User: A tyrosine on a helix lies amid the site this nanobody is modelled to cover, on a pathogenicity island protein from the Staphylococcus intermedius group.

Target: MKFNVRVIMKQFTKFNEKLQDWSGDVITTGGFNLGESKSNNFYDVLEVLQDYYDVEENDIDIDTSSDGQITYLTFSIVEDANGLPVPETDGEYLTDYFVVVEKTEIVPFVKN

Starting nanobody: ELQLVESGGGLVQAGGSLTVSCAASGFLSNFFLIGWSRQAPGKERELVAAILSDGKTKYADTVKGRFTISRDNAKNTLYLQMNSLKPEDTAMYYCAASSEIGYALDPDSYDYWGQGTQVTVSG

Structure prediction before any mutation:
Amino acid sequence: MKFNVRVIMKQFTKFNEKLQDWSGDVITTGGFNLGESKSNNFYDVLEVLQDYYDVEENDIDIDTSSDGQITYLTFSIVEDANGLPVPETDGEYLTDYFVVVEKTEIVPFVKN
Amino acid sequence: ELQLVESGGGLVQAGGSLTVSCAASGFLSNFFLIGWSRQAPGKERELVAAILSDGKTKYADTVKGRFTISRDNAKNTLYLQMNSLKPEDTAMYYCAASSEIGYALDPDSYDYWGQGTQVTVSG
């Protein structure tokens, strides 16, 4: 059994010092299919995603559906004008990422 | 099935620049992970640059700051701009693609490979 992985993102304007908040105008909202995993181990998928987005596991909110079929990963990245991750002090944008990791259908062997 | 054809290789002096291109017979937008690898004689393949479907890029430390990967979905073409070239950049350069999630700088993540274009840096 493998996982299908897709991402939904929402990007905000630079931090507003007067408001102490990233609540500026939303610049973009996007959705991308990241594909099917090569592994049937969720933590292998998580490790690849951490490498993709340069995020630590402790910065990711992980929530699994009650039936265990879908796991939601949420995290935020401060980015520069080129879309590269940077420290908050250097950032132009905040991007909220919602990653949906869903178990793929498997062929049962017991009931041909 | 996806076919990948590289072009633009050649001989260049150290410190010079070169852009290599990869034309695809299928839609590159159908692939999550697209990248450039290189292989020098007697060495293993190494991924030098990759671009994800959402536009994020990854670079090997040996080329970071000197190489830029990009793609043009309208032309179905992947590019690698190489600046400040060094003799150790001499290699056969291959483009590669994957429809499955995996480490961007790991050759085992890639399912489709081109035949390569030679880049030779003299100096």

How do they meet?

Model: That tyrosine, target Y52, touches all three binder CDR loops, while CDR3 also reaches a neighbouring strand and target K2 and K38. Numbering is sequential along each chain, not an antibody scheme. Every structure and outcome here is a computed prediction rather than a laboratory measurement.

User: What does the first round, L52->F, do?

Model: Binder L52 in CDR2 rests against target Y52. The variant ranks far lower than the start. It has no reliable pose, perhaps because the ring fits poorly there.

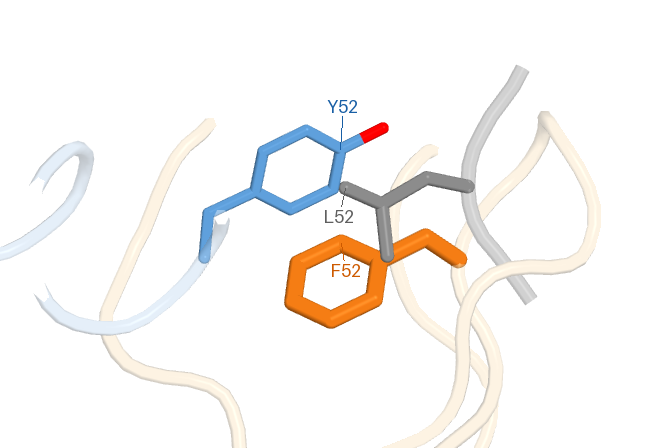
L52->F beside target Y52, with the old side chain gray, the new one orange and the target blue. The close-ups each come from a single predicted structure, whose polar contacts are dashed; the text follows the consensus of the predictions, so the two can differ.

User: And S98->E?

Model: S98 in CDR3 only grazes target K38. Predicted binding is essentially unchanged, so serine stays. Glutamate lies against K38, but binder E100 loses its salt bridge to that lysine, suggesting an even trade.

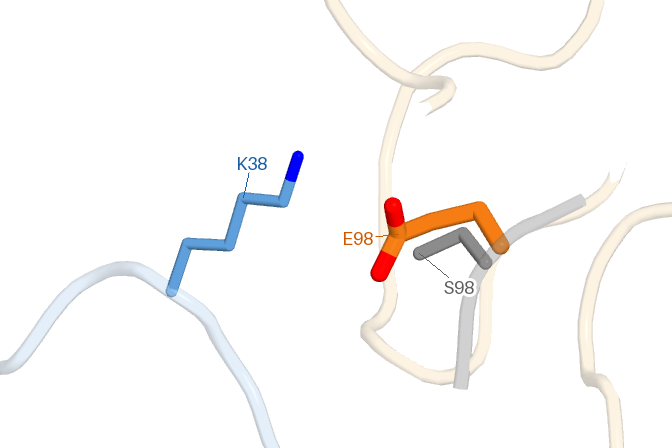
S98->E beside target K38.

User: What about S53->F?

Model: S53 in CDR2 lightly brushes target F32, N33 and L34. The modelled interface deteriorates sharply. No dependable placement emerges, and the space may be too tight for a ring.

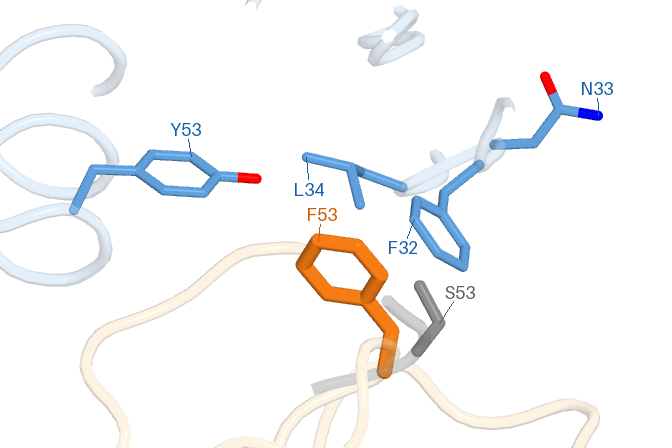
S53->F near target F32, N33 and L34.

User: Suppose S53->M, K56->Y and I101->L come together?

Model: Besides S53's light contacts, K56 in CDR2 leans on target Y53. I101 in CDR3 nestles among target V5, S37, V48, L49 and Y52, pairing its backbone with E36. The trio scores far below the start. Its pose is uncertain, and no single substitution can be blamed.

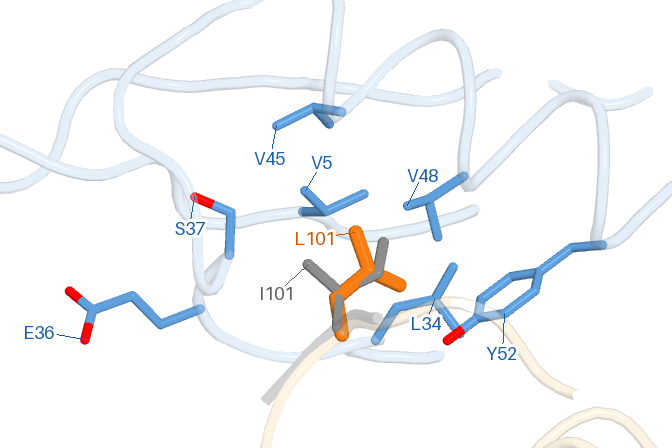
I101->L among target V5, E36, V48 and Y52.

User: How does D54->K fare?

Model: Binder D54 in CDR2 touches target F32 and hydrogen-bonds to target Y53. Predicted binding is reduced. The pose is unresolved, though a long, positive side chain plausibly cannot reproduce aspartate's bond.

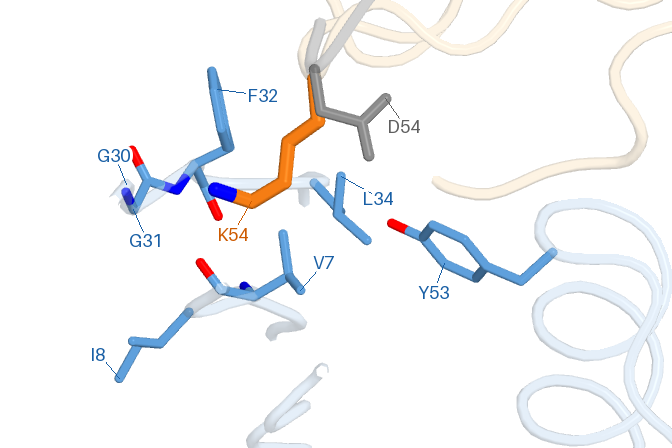
D54->K overlaid on the earlier pose, near target F32 and Y53.

User: And K56->R?

Model: Binder K56 lies against target Y53. Arginine ranks lower. It keeps that contact, bonds to the target Y52 backbone and forms a salt bridge with target E79, while binder Y103 leaves target D51. These mostly added contacts do not explain the decline.

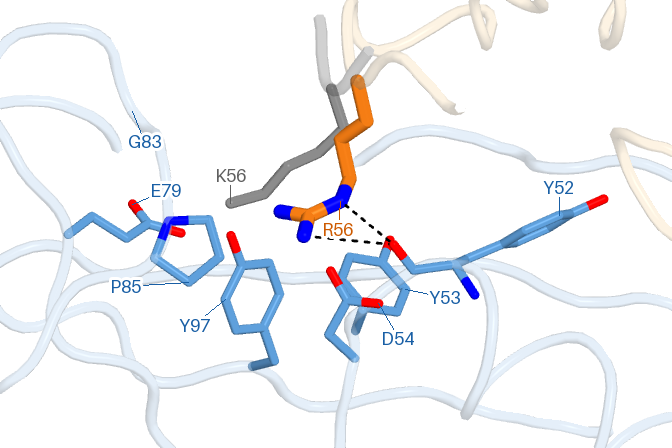
K56->R near target Y52, Y53 and E79.

User: What happens with F32->H?

Model: Binder F32 in CDR1 sits against target L34 and Y52. The modelled interface improves, making this the incumbent, the design that further substitutions build on. Histidine keeps both contacts and hydrogen-bonds to Y52, so a ring with polar atoms may suit this spot. Elsewhere, target K38 gains a backbone hydrogen bond with binder D108 and loses its bridge to E100.

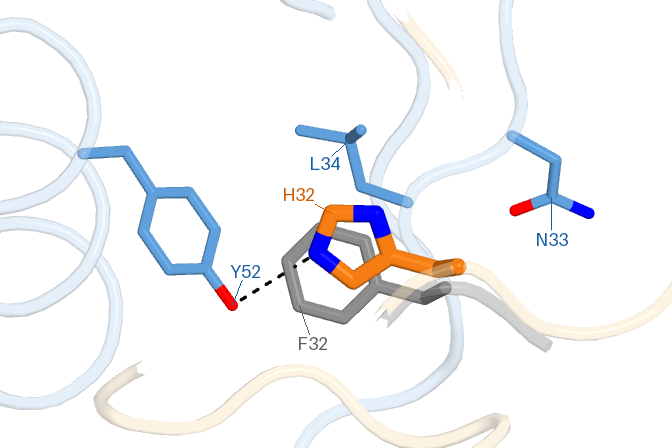
F32->H beside target N33, L34 and Y52.

User: What does L52->F do on this background?

Model: Binder L52 still contacts target Y52. The variant scores far below the incumbent. The ring reaches Y52 too, but despite gains elsewhere, hydrogen bonds vanish between binder S53 and the target N33 backbone, and between binder D54 and target Y53. The extra bulk probably displaces CDR2.

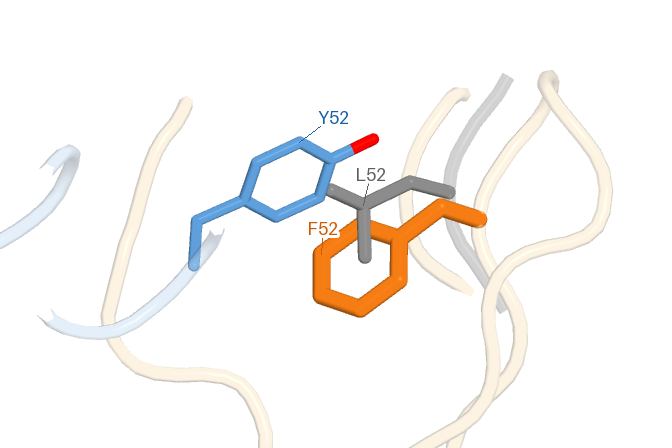
L52->F beside target Y52.

User: And D54->N?

Model: Binder D54 meets target F32 and bonds to Y53. The amide version is predicted to bind worse. It only skims target Y53 and Y97, and binder S53 loses its bond to target N33, suggesting that aspartate steadies CDR2 in this pose.

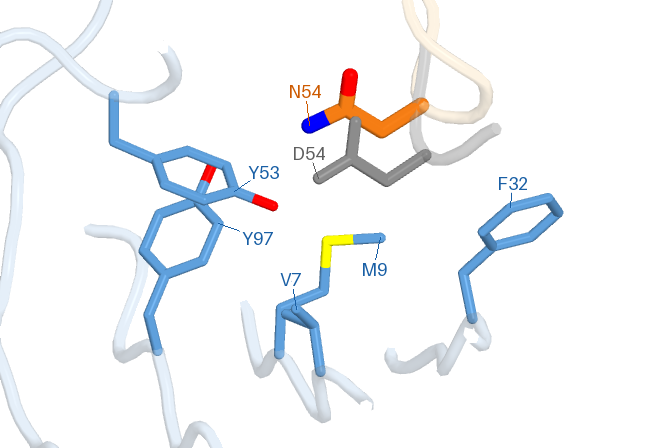
D54->N near target F32, Y53 and Y97.

User: How about H32->R, S53->G and D54->K together?

Model: These binder residues hydrogen-bond to target Y52, the N33 backbone and Y53, respectively. Predicted binding is greatly reduced. No trustworthy pose remains, possibly because all those bonds are disturbed at once.

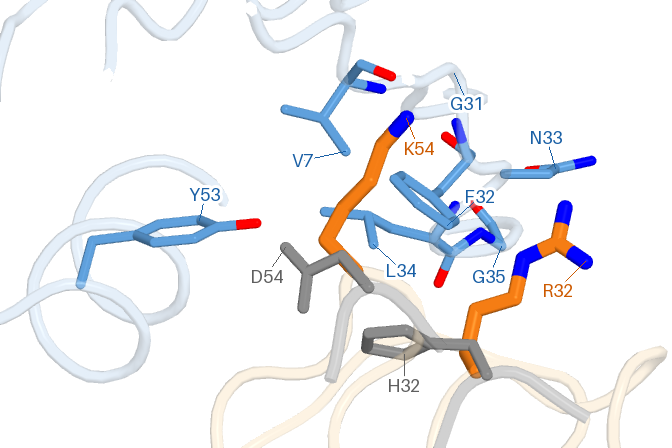
D54->K and H32->R overlaid on the earlier pose, near target N33, L34 and Y53.

User: What comes of A104->F?

Model: A104 in CDR3 is just within reach of target D51 and Y52. This design ranks higher and becomes the incumbent. Phenylalanine presses against both and makes a backbone hydrogen bond to D51, probably covering helix surface that alanine leaves open. Meanwhile, binder H32 trades target Y52 for N33 and G35, and I101 loses target L49.

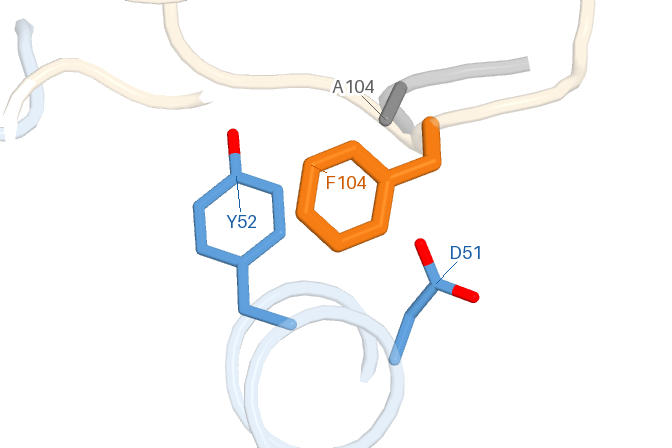
A104->F beside target D51 and Y52.

User: And D54->N with F104 present?

Model: Binder D54 now touches target F32 and L34 and still bonds to Y53. The modelled interface deteriorates severely. Asparagine contacts only target M9, and binder H32 returns to target Y52. Losing the Y53 bond again seems costly.

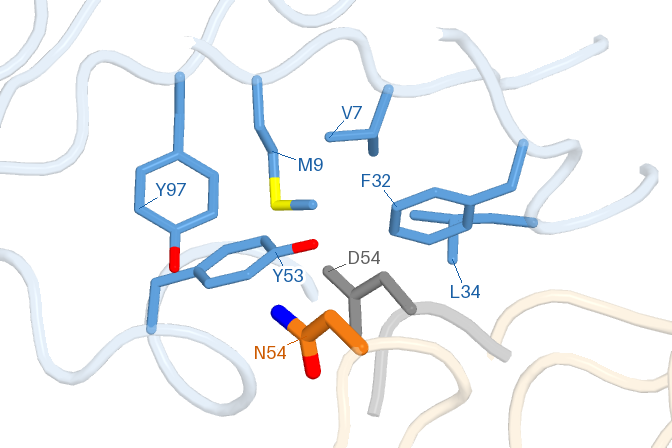
D54->N near target M9, F32 and Y53.

User: What about G102->F?

Model: G102 in CDR3 hydrogen-bonds through its backbone to target Y52. The variant is predicted to bind far worse. It cannot be placed with confidence, perhaps because the ring would collide with the target helix.

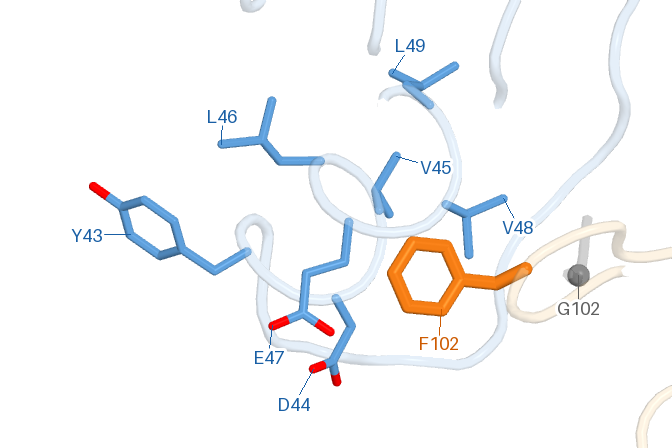
G102->F overlaid on the earlier pose, near target D44, E47 and V48.

User: What if a round combines F31->L, H32->F and D54->N?

Model: F31 in CDR1 has no lasting target contact. H32 touches target N33, L34 and G35 and bonds to the N33 backbone, while binder D54 holds target F32, L34 and Y53. The combination scores above the incumbent and replaces it.

The pose shifts. The restored binder F32 covers target L34, V48 and Y52, N54 makes backbone hydrogen bonds with Y52, and L31 still lacks a steady partner. Binder S53 now bonds to target Y52, and K56 leaves target Y53 to pair with D51. The new arrangement may explain why asparagine is now acceptable, but no substitution earns the credit alone.

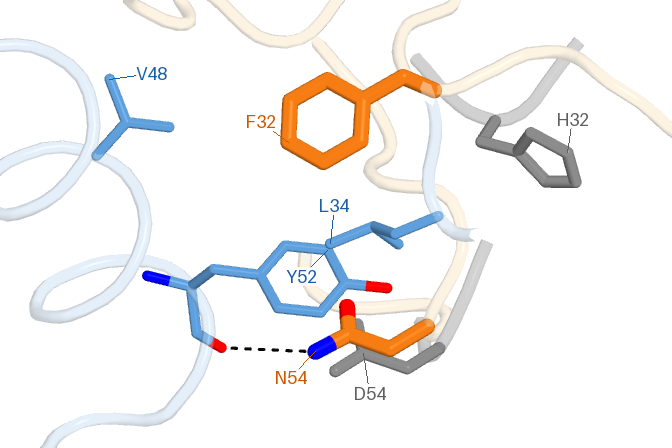
D54->N and H32->F near target L34, V48 and Y52, with the old binder overlaid on the new pose.

User: How does S53->A compare?

Model: Binder S53 hydrogen-bonds to target Y52. Alanine ranks about level, so serine stays. The methyl group hardly reaches Y52, suggesting that the bond is dispensable in this pose if the residue remains small.

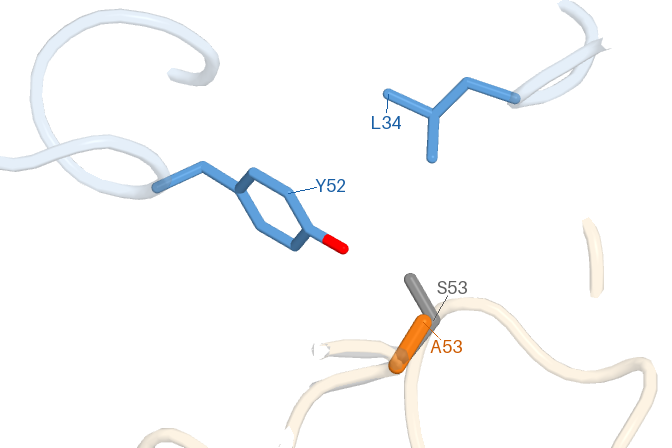
S53->A near target L34 and Y52.

User: And G102->L?

Model: Binder G102 now has only glancing contact with target K38 and V48. Predicted binding is much reduced. No convincing pose appears, and the branched side chain probably lacks room.

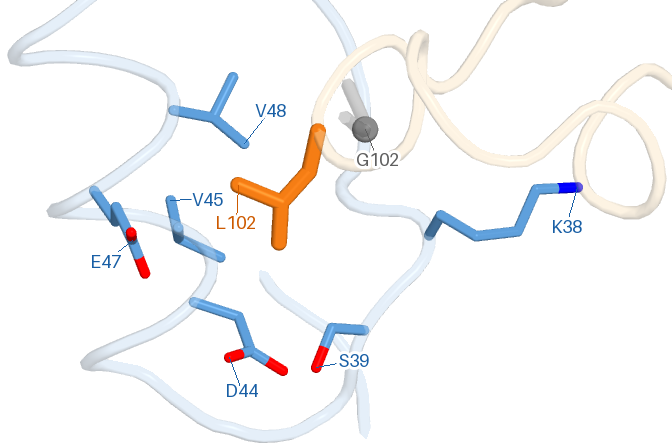
G102->L overlaid on the earlier pose, near target K38, D44 and V48.

User: What about G102->M?

Model: The same glycine brushes target K38 and V48. Methionine ranks far lower, again without a settled pose. Since even a flexible chain fares badly, the loop may need glycine's small size or backbone freedom.

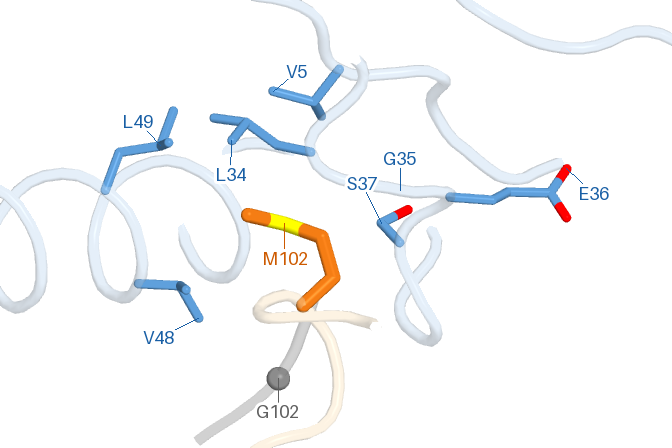
G102->M near target L34, S37 and V48.

User: Which design is best overall?

Model: The one carrying F31->L, D54->N and A104->F, with position 32 back to phenylalanine. It ranks far above the start, and its interface is confidently predicted.

Sequence: ELQLVESGGGLVQAGGSLTVSCAASGFLSNLFLIGWSRQAPGKERELVAAILSNGKTKYADTVKGRFTISRDNAKNTLYLQMNSLKPEDTAMYYCAASSEIGYFLDPDSYDYWGQGTQVTVSG

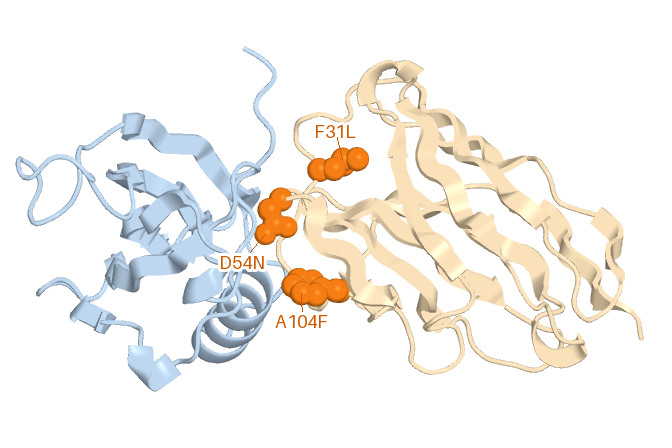
The final complex, with the target pale blue, the binder pale orange and side chains that differ from the start as orange spheres.

User: What does this target want from a binder?

Model: The predictions favor hydrophobic cover over the target's helix and adjoining strands. Binder F32 and F104 supply rings against target V48 and Y52. I101 sits among target V5, L34 and V48 while bonding backbone to backbone with E36 and K38, and Y103 hydrogen-bonds to target D44 and E47.

Around that core, complementary charges meet: binder K56 and K58 pair with target D51, K56 also with target D54, E100 with target K2 and K38, and D111 with K38. Binder position 54 favors a short hydrogen-bonding residue, aspartate in the earlier pose and asparagine only alongside the CDR1 substitutions.

The predictions also favor leucine over phenylalanine at binder position 52, lysine over arginine at 56, a small residue at 53 and glycine at 102. Added bulk at 52, 53 or 102 and lysine at 54 are the main things to avoid.